A tryptophan sits beside a glycine near the end of a helix in our target, a DUF4333 domain-containing protein from Streptomyces sp. TRM68367. The binder was a 64-residue minibinder that laid two helices against this site. Every structure and outcome here was computed, so the rankings are predictions of binding and not measurements.

Target sequence: MAAVAGVITYVLAGKDLQHTTLDRLGLKVKVDGHPAVDRTILEARIEGWYNPLPWIGRKIHDVSCPAHLKAVVGTEEMCTARTDDGRVSIPVRVVRIEGDPTKVKVFWKFER

Starting binder: SEKKKRTIKLATIFFLDQSAVFTERLDEYEDGSASEDDVLEALINLIAAAIYLYIKLYEVFNDD

Each trial was built on the best design so far and compared with it.

## Trial 1: E30→L

E30→L was predicted to be tolerated, leaving the rank about the same. Neither side chain made steady contact with the target from this spot on the binder's first helix, and the change was not kept.

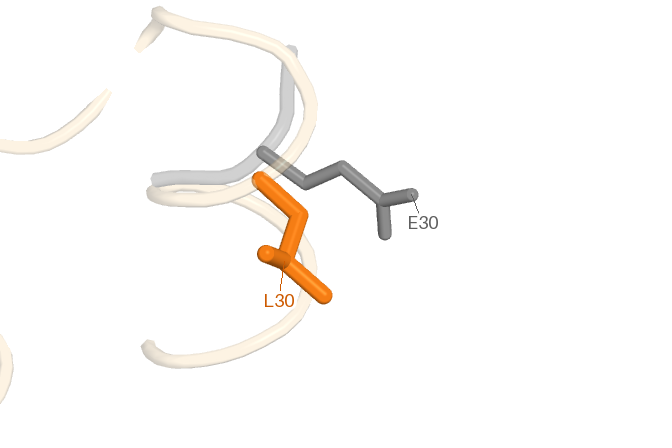
E30→L, with no target residue near enough to draw; close-ups show old side chains in gray, new ones in orange and target residues in blue. Each close-up shows one of several predicted models, with close polar atoms joined by dashes; the description keeps to bonds found in a majority of the models.

## Trial 2: F14→Y/N45→K

F14→Y/N45→K ranked far lower, and the binder could not be placed reliably. F14 had rested against the target's A44, R45, G48 and W49, while binder N45 hydrogen-bonded to target K15 and touched W49. A hydroxyl may fit that patch poorly, and a lysine could repel K15, but the effects could not be separated.

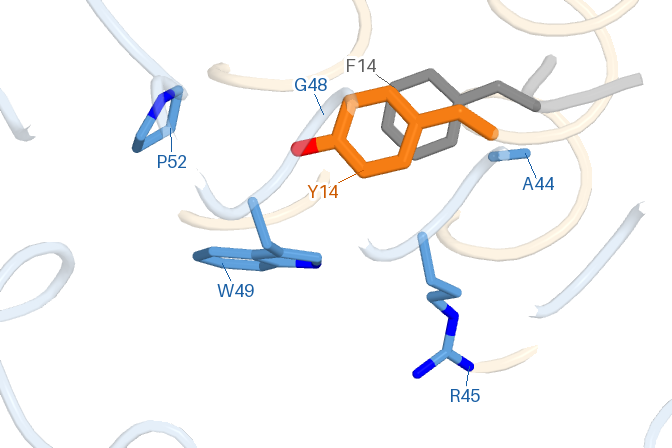
F14→Y with target A44, R45, G48, W49 and P52.

## Trial 3: N45→Q

N45→Q was predicted to be very damaging, again leaving the binding mode uncertain. Glutamine keeps the amide but adds a carbon, which suggests that this second-helix position needs asparagine's short reach to meet target K15 and W49.

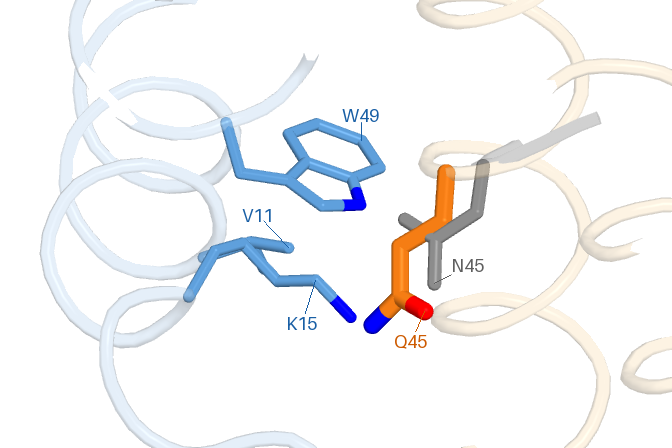
N45→Q with target V11, K15 and W49.

## Trial 4: K3→R

K3→R ranked higher and was carried forward. Lysine, near the start of the binder's first helix, had no lasting partner, whereas arginine lay against target H61. Its flat guanidinium group probably suits a histidine ring better.

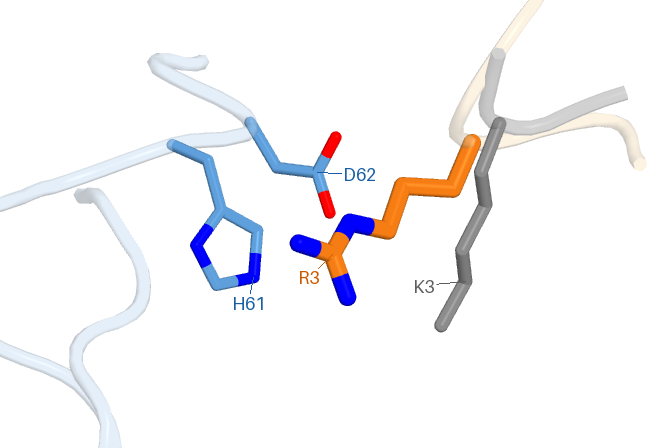
K3→R with target H61 and D62.

## Trial 5: I44→L/A48→V

I44→L/A48→V was predicted to be advantageous, and both changes stayed. Binder position 44 had no steady target contact before or after, while V48 touched target W49 as alanine had. Elsewhere, binder Y52 gained contact with target P52, and binder D17 and E24 lost salt bridges to target R24. Valine may cover the tryptophan better, though neither change was tested alone.

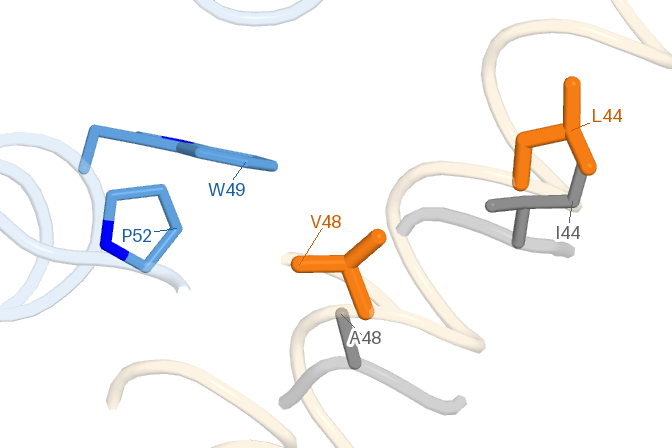
I44→L/A48→V with target W49 and P52.

## Trial 6: I13→R

With I13→R, the design ranked far lower. Isoleucine had covered target T40 and A44, but arginine kept only T40, and binder L10 also came off A44. A long, charged side chain seems a poor cover for that small nonpolar surface.

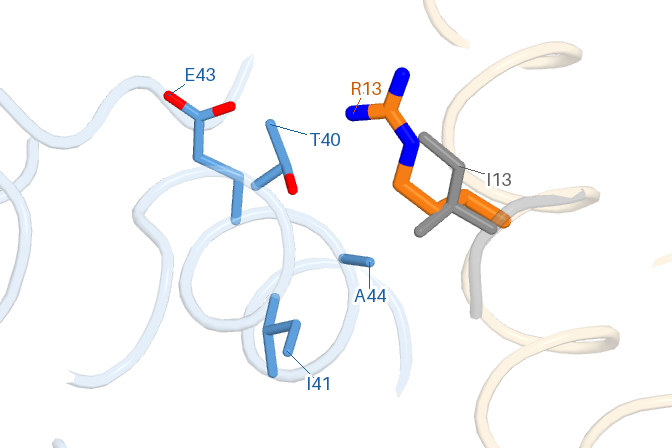
I13→R with target T40, I41, E43 and A44.

## Trial 7: R25→E/I51→V

R25→E/I51→V ranked lower. Binder R25 had been near the like charge of target K105, yet glutamate found no steady partner, and binder E28 lost its salt bridge to that lysine. Valine also gave up I51's faint contact with target L53. Either change could have been responsible.

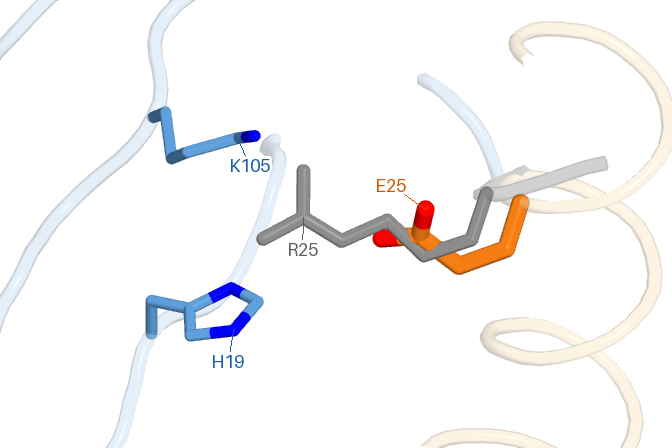
R25→E with target H19 and K105.

## Trial 8: L10→F

L10→F was predicted to be strongly damaging. Leucine had sat against target E43 and A44. The ring kept E43 and reached E47 and V63 but left A44, while binder R6 lost its salt bridge to E43. The extra bulk probably disturbed a close fit.

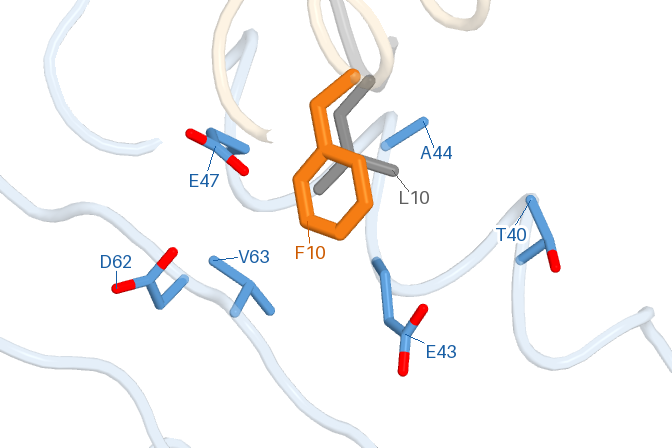
L10→F with target T40, E43, A44, E47, D62 and V63.

## Trial 9: R6→F

R6→F lowered the rank. Arginine had formed a salt bridge with target E43 and a hydrogen bond to the backbone of V63. Phenylalanine leaned on target D62 and V63 but could supply neither bond, a likely drawback in this acidic corner.

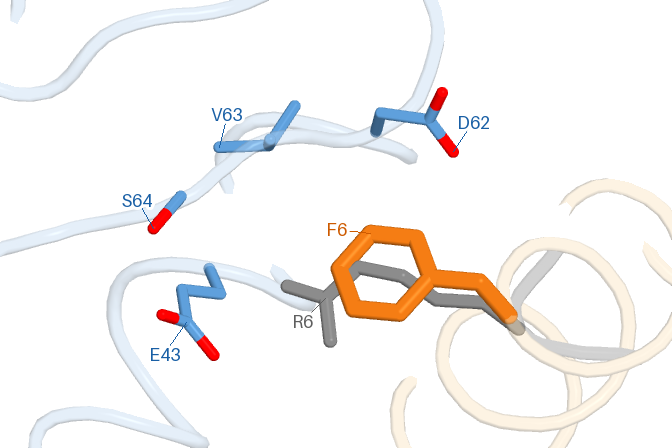
R6→F with target E43, D62, V63 and S64.

## Trial 10: Q18→R/I51→V

Q18→R/I51→V ranked far lower and yielded no dependable complex. Binder Q18 had touched target W49, and I51 had grazed target L53. Arginine might be repelled by the target's nearby R45, but the valine's share of the loss was unknown.

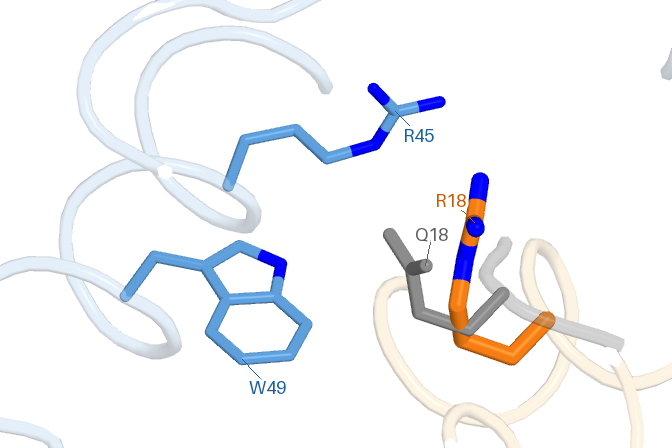
Q18→R with target R45 and W49.

## Trial 11: F14→M

The prediction for F14→M was severely damaging, with no trustworthy placement of the binder. Methionine is hydrophobic but flexible, and presumably could not replace a flat ring across target A44, R45, G48 and W49.

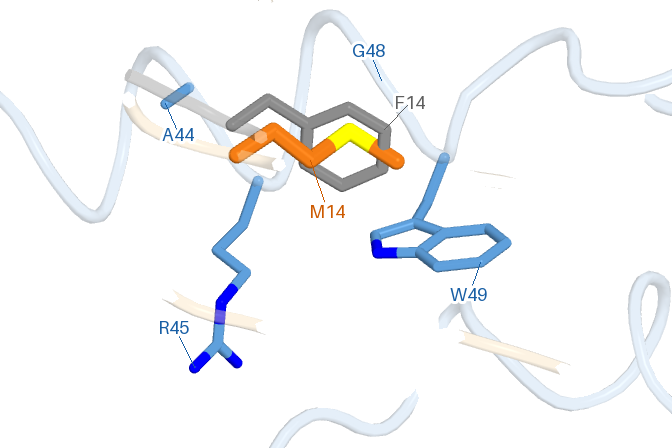
F14→M with target A44, R45, G48 and W49.

## Trial 12: F14→L

F14→L also ranked far lower. Leucine held on to target A44 and R45 but not G48 or W49, and binder Y52 lost its contacts with target P52 and the E47 backbone. Glycine has no side chain, so it likely leaves a hollow that phenylalanine fills better than leucine or methionine.

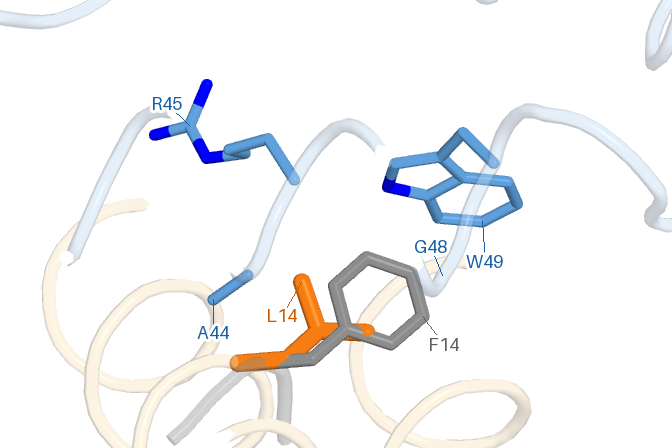
F14→L with target A44, R45, G48 and W49.

## Trial 13: E24→F

E24→F was predicted to be damaging. The binder's glutamate had hydrogen-bonded to target T21 and formed a salt bridge with K103. Phenylalanine traded these for contact with target R24, and binder E28 parted from target K105. The polar bonds were apparently worth more than the new packing.

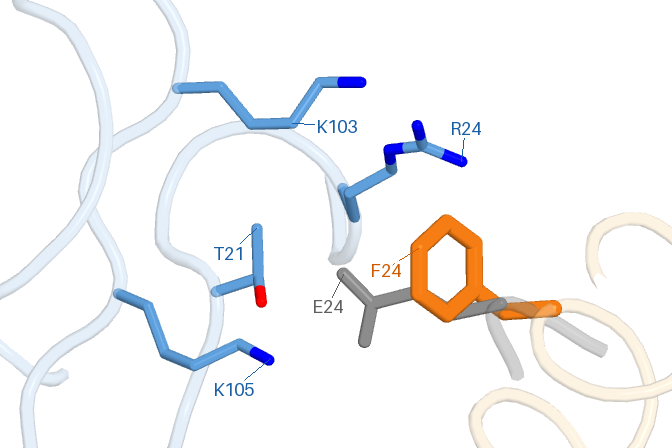
E24→F with target T21, R24, K103 and K105.

## Trial 14: Q18→T

The design carrying Q18→T ranked lower. Threonine lost glutamine's contact with target W49, and binder F14 slipped off target R45. Taken with the arginine trial, this hints that a fairly long, neutral side chain fits here.

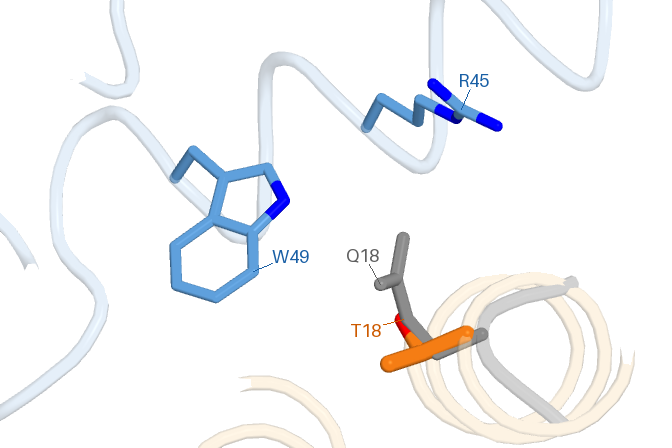
Q18→T with target R45 and W49.

## Trial 15: E24→K

E24→K ranked lower. Lysine made a salt bridge with target D23, but it lost the hydrogen bond to T21 and put a like charge beside K103. As with phenylalanine, giving up glutamate's partners probably outweighed finding a new one.

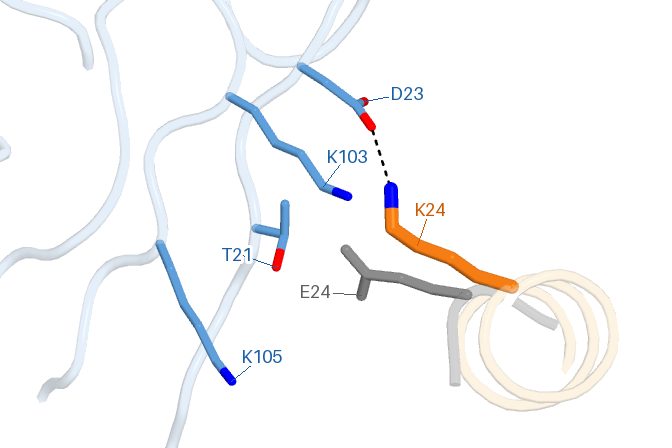
E24→K with target T21, D23, K103 and K105.

## Trial 16: Y52→H

Y52→H was predicted to be advantageous and was kept. On the binder's second helix, tyrosine had touched target G48 and P52 and hydrogen-bonded to the E47 backbone. Histidine kept the packing, extended it to E47, and hydrogen-bonded to E47 and the backbone of N51 and P52. Binder I51 also settled against target L53. The smaller ring, with its polar nitrogens, seems well matched to the exposed backbone where the target's helix turns into a loop.

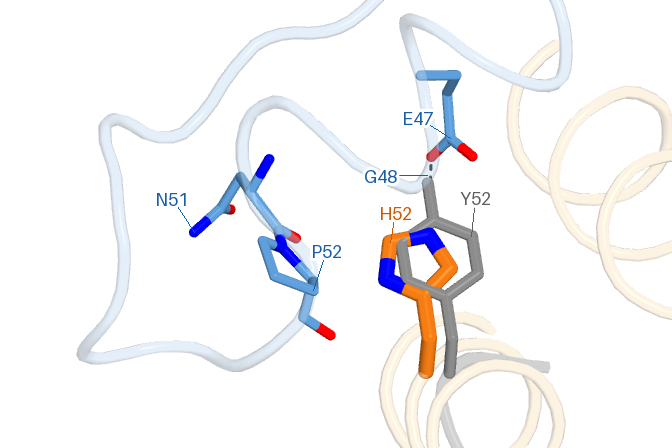
Y52→H with target E47, G48, N51 and P52.

## What the target wants

The best design overall carried K3→R/I44→L/A48→V/Y52→H. It ranked far higher than the start, and its interface was predicted with confidence.

Final binder: SERKKRTIKLATIFFLDQSAVFTERLDEYEDGSASEDDVLEALLNLIVAAIHLYIKLYEVFNDD

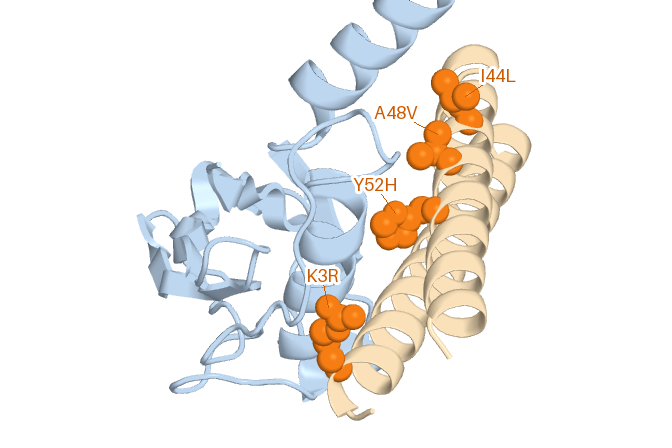
The final complex, with the target in pale blue, the binder in pale orange and side chains that differ from the start as orange spheres.

The predictions favored a closely fitted nonpolar core on the binder's first helix: F14 over target G48 and W49, with L10 and I13 covering A44. The binder surrounded W49 with Q18, N45 and V48, the last adopted together with L44.

Around that core, they favored well-placed polar groups: binder R3 against target H61, R6 paired with E43, E24 bonded to T21, the short N45 amide reaching K15, and H52 at the end of the target's helix.

They argued against replacing the binder's ring at 14 with an aliphatic side chain, adding bulk at 10, putting arginine at 13, shortening 18 or lengthening 45, and against giving up the arginine at 6 or the glutamate at 24.